# Mutating a nanobody against a bacterial NAD(P)H-dependent oxidoreductase

The starting design was a nanobody that lay across the strands and helices of a bacterial NAD(P)H-dependent oxidoreductase.

Target sequence: MKITVLVGNPGAKSRTLALAQSLAEAIVSRLGLDDAAVQTIDLADHASELFDWGSATVSAFNTAVAGSDLVLVASPTYKAAYTGMLKAFLDRYDTNGLAGVIAIPVMTGGSPAHMLAPDTTLRPLLVELGASVPTRSLYVMTSQLDGMDAIFSQWLDANERALAGALRIPA

Starting nanobody, numbered sequentially: QVQLQESGGGLVQAGGSLRLSCKASGIIFKRYFMTWYRQAPGKERELVALILSLGYAKTVDSVKGRFTISRDNVQNTVYLEMNNLKPEDTAVYYCNARGLTSSANYWGQGTQVTVSS

Its CDR2 covered the target's Ala37 to Gln39 strand and the alanine-rich helix from Ala56 to Ala64. Phe33 of CDR1 rested on target His46, Thr57 and Phe61, while CDR3 ran along target Thr40 and Asp42 and reached Asp45, His46 and Glu49. All structures here, and all gains, losses and ties, were computed rather than measured.

## Step 1: S102N

Binder Ser102 made a backbone hydrogen bond to target Asp45. When S102N was introduced, predicted binding stayed about level, and the parent sequence was kept. The bond persisted, probably because it depended little on the side chain.

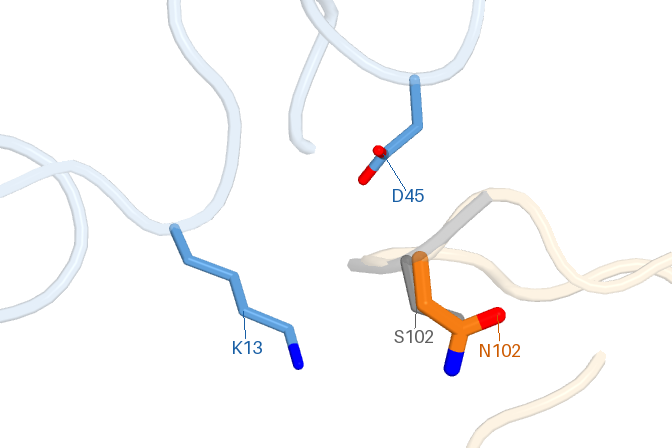
S102N, with the old side chain gray, the new one orange, and target Lys13 and Asp45 blue. These views use one predicted model apiece and draw its polar contacts as dashes; the text goes by what most predictions agree on, which may be fewer bonds.

## Step 2: L100I

Binder Leu100 paired its backbone with target Asp42 and leaned on Phe61. Modeling suggested that L100I loosened binding. No reliable pose emerged; isoleucine's branch near the backbone may have disturbed the pairing.

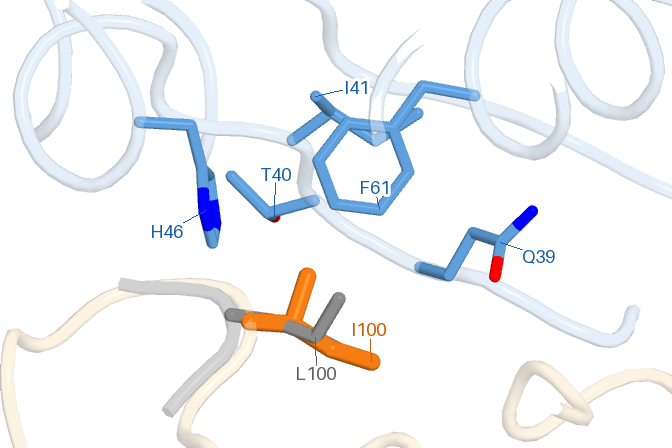
L100I beside target Ile41, His46 and Phe61.

## Step 3: L100M

For L100M, at the same leucine against target Asp42 and Phe61, binding was expected to rise, and this variant became the parent sequence. Methionine kept both contacts, so its flexible, unbranched chain perhaps simply fitted better.

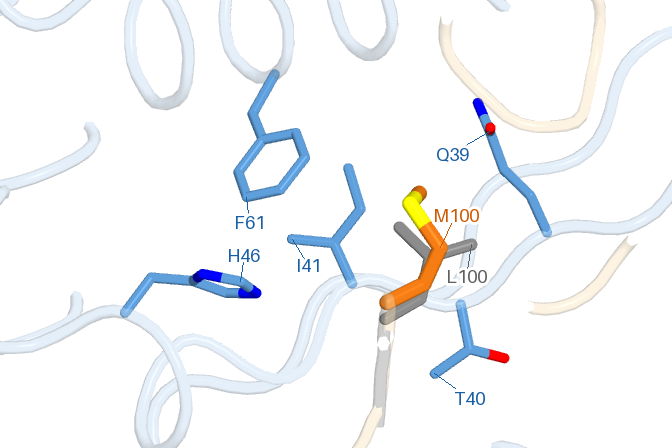
L100M beside target Ile41, His46 and Phe61.

## Step 4: L54I and Y56R

Binder Leu54 touched target Ala37 and Gln39, while binder Tyr56 lay on target Ala60 and Thr63, hydrogen-bonding to the latter. The pair was predicted to be strongly unfavorable. The complex was uncertain. Arginine's charge may have suited the alanine-rich helix poorly, but neither mutation was tested alone.

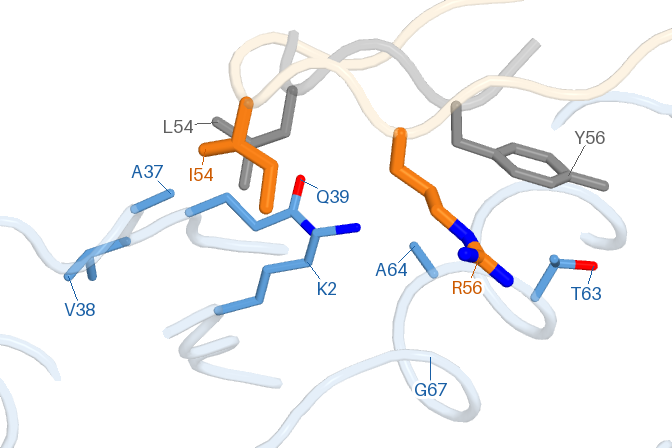
L54I and Y56R near target Ala37, Gln39, Thr63 and Ala64.

## Step 5: L50F and G99H

Binder Leu50 covered target Ala56 and Ala60, and binder Gly99 made a backbone hydrogen bond to target His46. With L50F and G99H introduced, predicted binding became far looser. The nanobody could not be placed reliably, and either added ring might have crowded the interface.

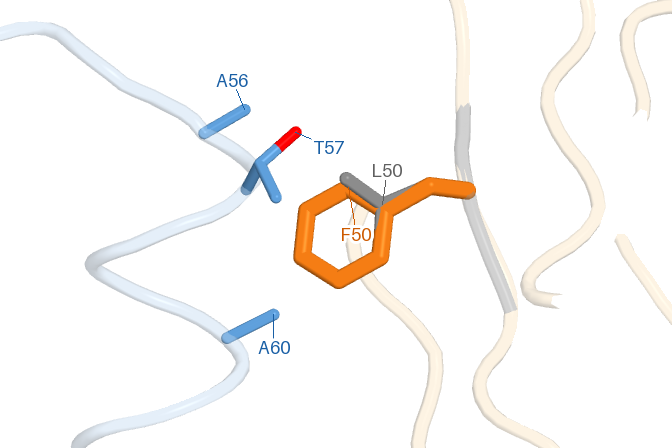
L50F laid onto the parent's pose, near target Ala56, Thr57 and Ala60.

## Step 6: L52Y and S103D

Binder Leu52 sat against target Ala60 and Phe61, while binder Ser103 grazed target Asp45. Modeling suggested that L52Y with S103D greatly loosened binding. No dependable pose remained. Tyrosine may have been too large, or aspartate may have been repelled by target Asp45.

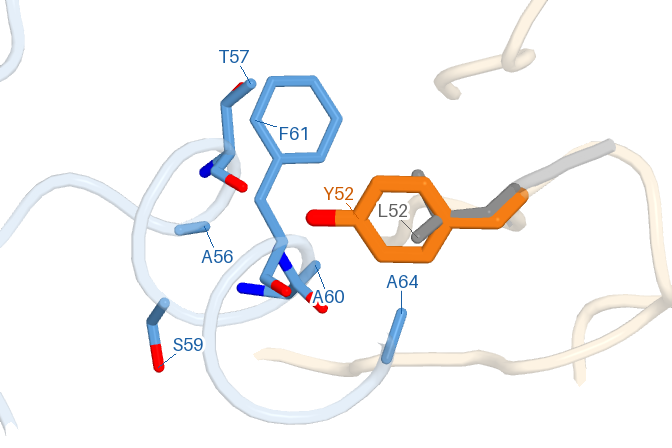
L52Y laid onto the parent's pose, near target Ala60 and Phe61.

## Step 7: L54V

Binder Leu54 rested on target Ala37 and Gln39. For L54V, binding was expected to fall. Valine reached the same residues, though its shorter chain probably covered them less fully.

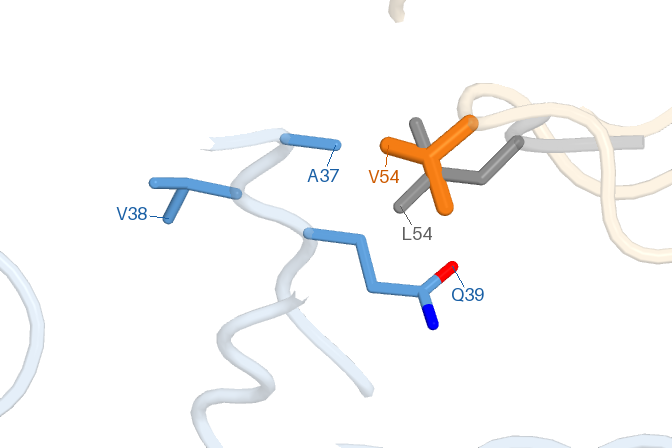
L54V beside target Ala37, Val38 and Gln39.

## Step 8: T101I

Binder Thr101 lay against target Thr40 and Asp42. T101I was predicted to be unfavorable. Isoleucine kept both contacts, while binder Lys58 lost its hydrogen bond to target Ser59. A larger, nonpolar group plausibly made a poor neighbor for the charged aspartate.

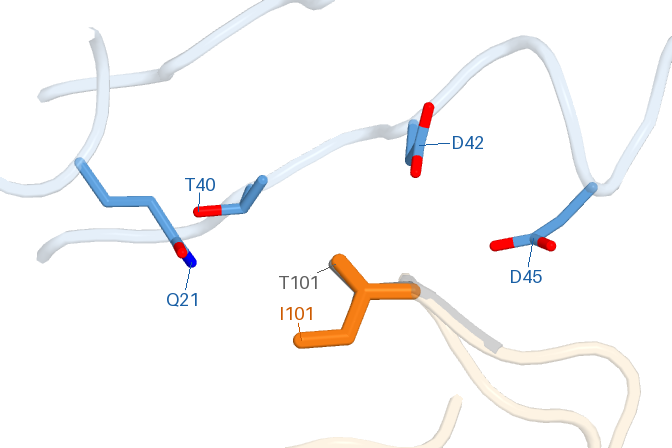
T101I near target Thr40, Asp42 and Asp45.

## Step 9: S53G

In the parent sequence, binder Ser53 only brushed target Gln39. When S53G was introduced, predicted binding held roughly steady, and the mutation was not adopted. Glycine made no lasting contact, suggesting that the serine had contributed little.

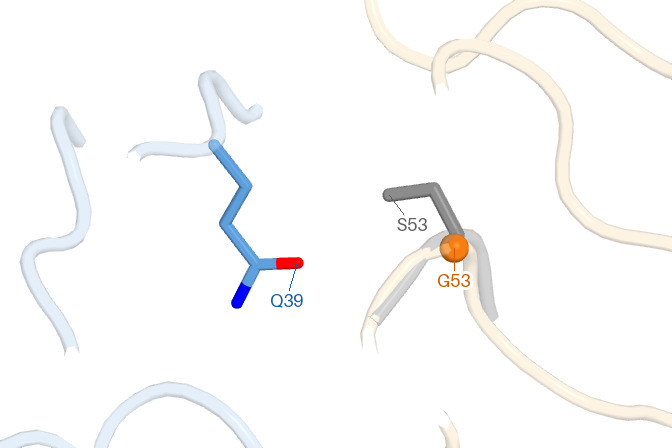
S53G beside target Gln39.

## Step 10: L50H

Binder Leu50 faced target Ala56 and Ala60. Modeling suggested that L50H loosened binding sharply. There was no trustworthy pose, but alanine methyl groups offer a polar ring no hydrogen-bond partners, which may explain the loss.

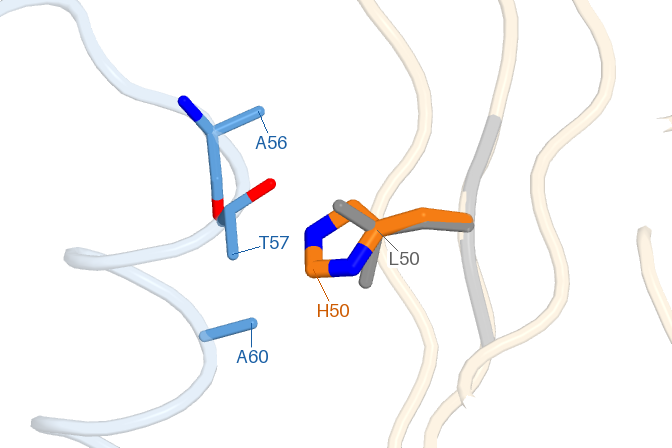
L50H laid onto the parent's pose, near target Ala56, Thr57 and Ala60.

## Step 11: L50R and R98N

Binder Leu50 touched those same alanines, while binder Arg98 hydrogen-bonded to target His46 and formed a salt bridge with Glu49. For L50R with R98N, binding was expected to fall steeply. The pose was unresolved. Burying a charge, losing the salt bridge, or both could have been responsible.

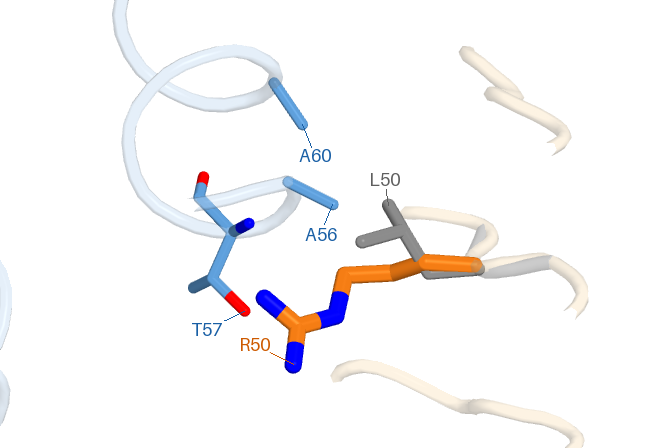
L50R laid onto the parent's pose, near target Ala56, Thr57 and Ala60.

## Step 12: M100L and S103G

Binder Met100 engaged target Asp42 and Phe61, and binder Ser103 scarcely reached target Asp45. The combination was predicted to be very unfavorable, with no clear placement. Restoring leucine undid an earlier gain, but the old contacts did not explain so large a drop.

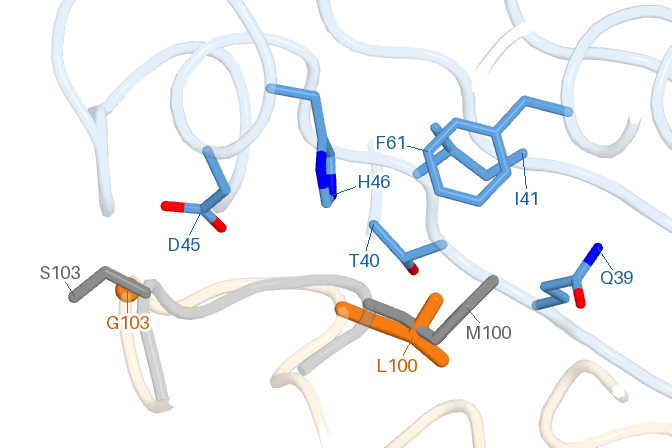
M100L and S103G near target Asp45, His46 and Phe61.

## Step 13: L54V and R98N

Binder Leu54 met target Ala37 and Gln39, and binder Arg98 held target His46 and Glu49. With L54V and R98N introduced, predicted binding was much looser and the pose uncertain. Valine alone had cost less, so losing the arginine probably added to the damage.

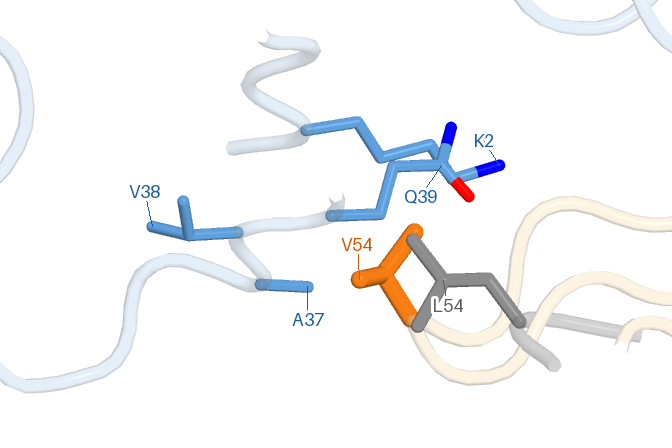
L54V near target Lys2, Ala37, Val38 and Gln39.

## Step 14: K58V and S102G

Binder Lys58 touched target Ala56 and hydrogen-bonded to Ser59; binder Ser102 had its backbone bond to target Asp45. The modeled complex suggested that K58V with S102G left binding about unchanged, and the parent sequence stayed. Valine settled on target Ala60 and glycine preserved the backbone bond, so neither original side chain appeared essential.

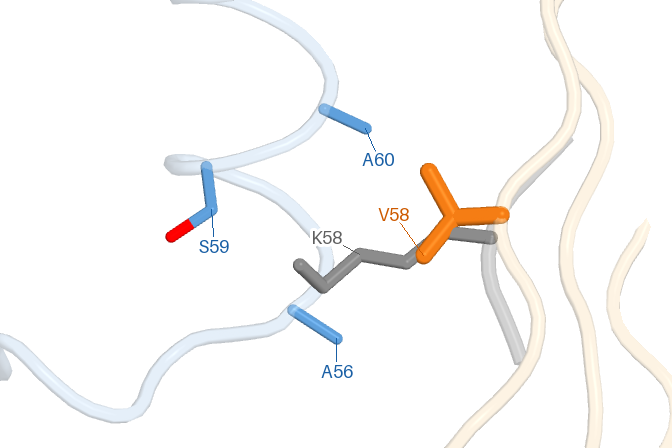
K58V beside target Ala56, Ser59 and Ala60.

## Step 15: T101S

Binder Thr101 contacted target Thr40 and Asp42. For T101S, binding was expected to rise greatly, and the mutation joined the parent sequence. Serine touched only Thr40. Since the larger isoleucine had fared poorly, removing a methyl group may have eased crowding beside Asp42. The bond from binder Lys58 to target Ser59 vanished with both mutations, so it could not explain their difference.

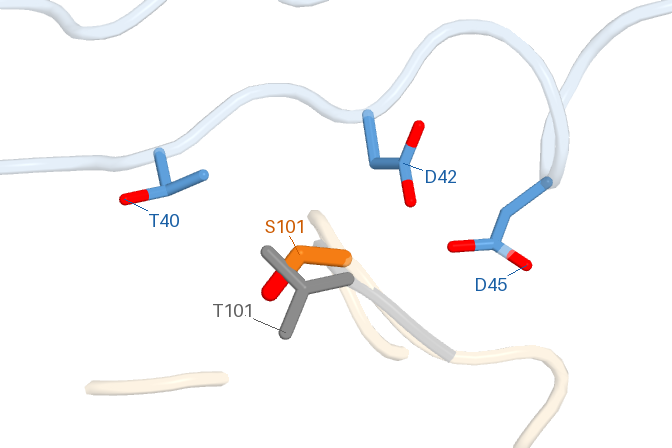
T101S near target Thr40, Asp42 and Asp45.

## Step 16: L54W and Y56I

Binder Leu54 lay on target Ala37 and Gln39, and binder Tyr56 on target Ala60 and Thr63. The pair was predicted to be favorable and was carried forward. Tryptophan additionally reached target Lys2 and Val38, and isoleucine added target Ala64. Binder Leu50 gained target Thr57, while binder Lys58 touched target Ser59 and regained its bond there. Broader coverage of strand and helix probably helped, although neither mutation could be credited separately.

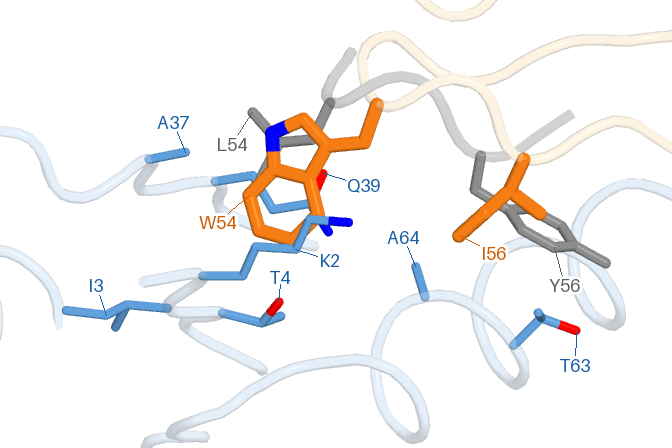
L54W and Y56I near target Lys2, Ala37, Gln39, Thr63 and Ala64.

## Step 17: R98L

Binder Arg98 still bonded to target His46 and Glu49. When R98L was introduced, predicted binding became far looser. Leucine merely skimmed His46, and contacts shifted at binder Trp54, Ile56, Lys58 and Met100. The likeliest cause was the loss of the salt bridge and hydrogen bond, which a hydrocarbon side chain cannot supply.

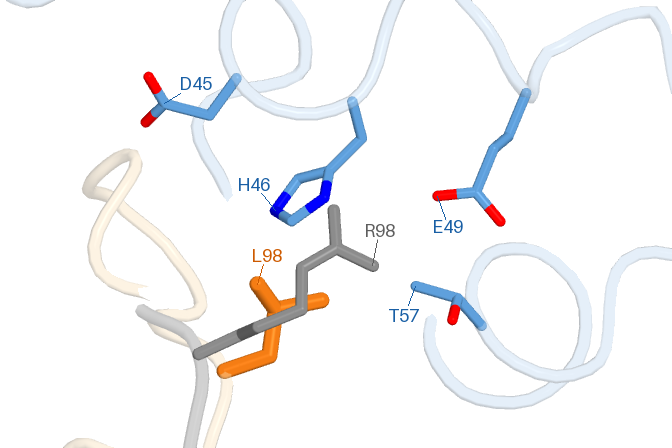
R98L near target His46 and Glu49.

## Step 18: M100L and S101T

Binder Met100 nestled against target Ile41 and Phe61, with backbone bonds to Asp42 and His46; binder Ser101 touched target Thr40. The modeled complex suggested that reverting both loosened binding greatly. Leucine kept target Phe61 and His46, traded Ile41 for Gln39 and lost the Asp42 pairing, while threonine stayed on Thr40. Several CDR2 contacts also shifted. The lost pairing may have mattered, and the outcome agreed with the separate gains from methionine and serine.

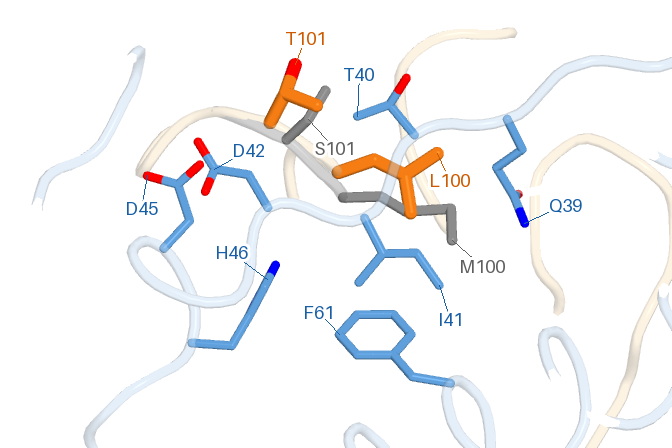
M100L and S101T near target Thr40, Ile41, Asp42 and Phe61.

## The design with L54W, Y56I, L100M and T101S

The best design came from step 16. It had a confidently modeled interface and was predicted to bind far better than the start.

Final sequence: QVQLQESGGGLVQAGGSLRLSCKASGIIFKRYFMTWYRQAPGKERELVALILSWGIAKTVDSVKGRFTISRDNVQNTVYLEMNNLKPEDTAVYYCNARGMSSSANYWGQGTQVTVSS

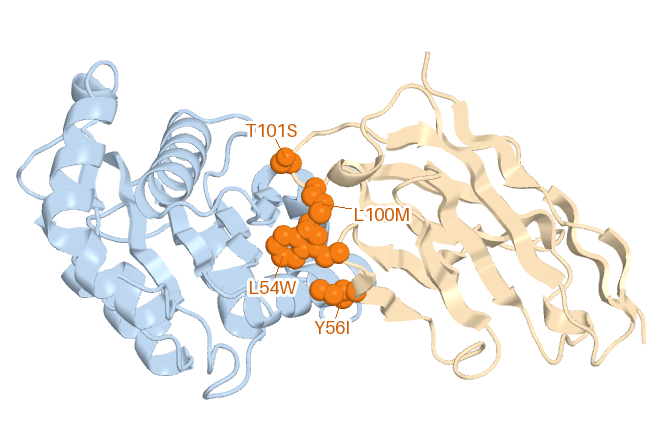
The final complex, with the target pale blue, the binder pale orange, and the L54W, Y56I, L100M and T101S side chains as orange spheres.

## What the predictions favored

In CDR3, the predictions favored a long, positive Arg98 for target His46 and Glu49, a flexible Met100 against target Ile41 and Phe61 with its backbone paired to Asp42, and a small Ser101 beside target Thr40.

Elsewhere they favored hydrophobic cover, with binder Leu50, Leu52 and Ile56 on the helix and a broad Trp54 on the strands, the last two supported only as a pair. Binder Phe33 and Leu47 also made contact but were never varied. Binder positions 53, 58 and 102 tolerated the mutations tried.

The predictions argued against removing the binder's Arg98, shortening residue 54 to valine, or placing isoleucine at 100 or 101. Rings or charge at 50 and tyrosine at 52 also looked risky, although among these only histidine at 50 was tested alone.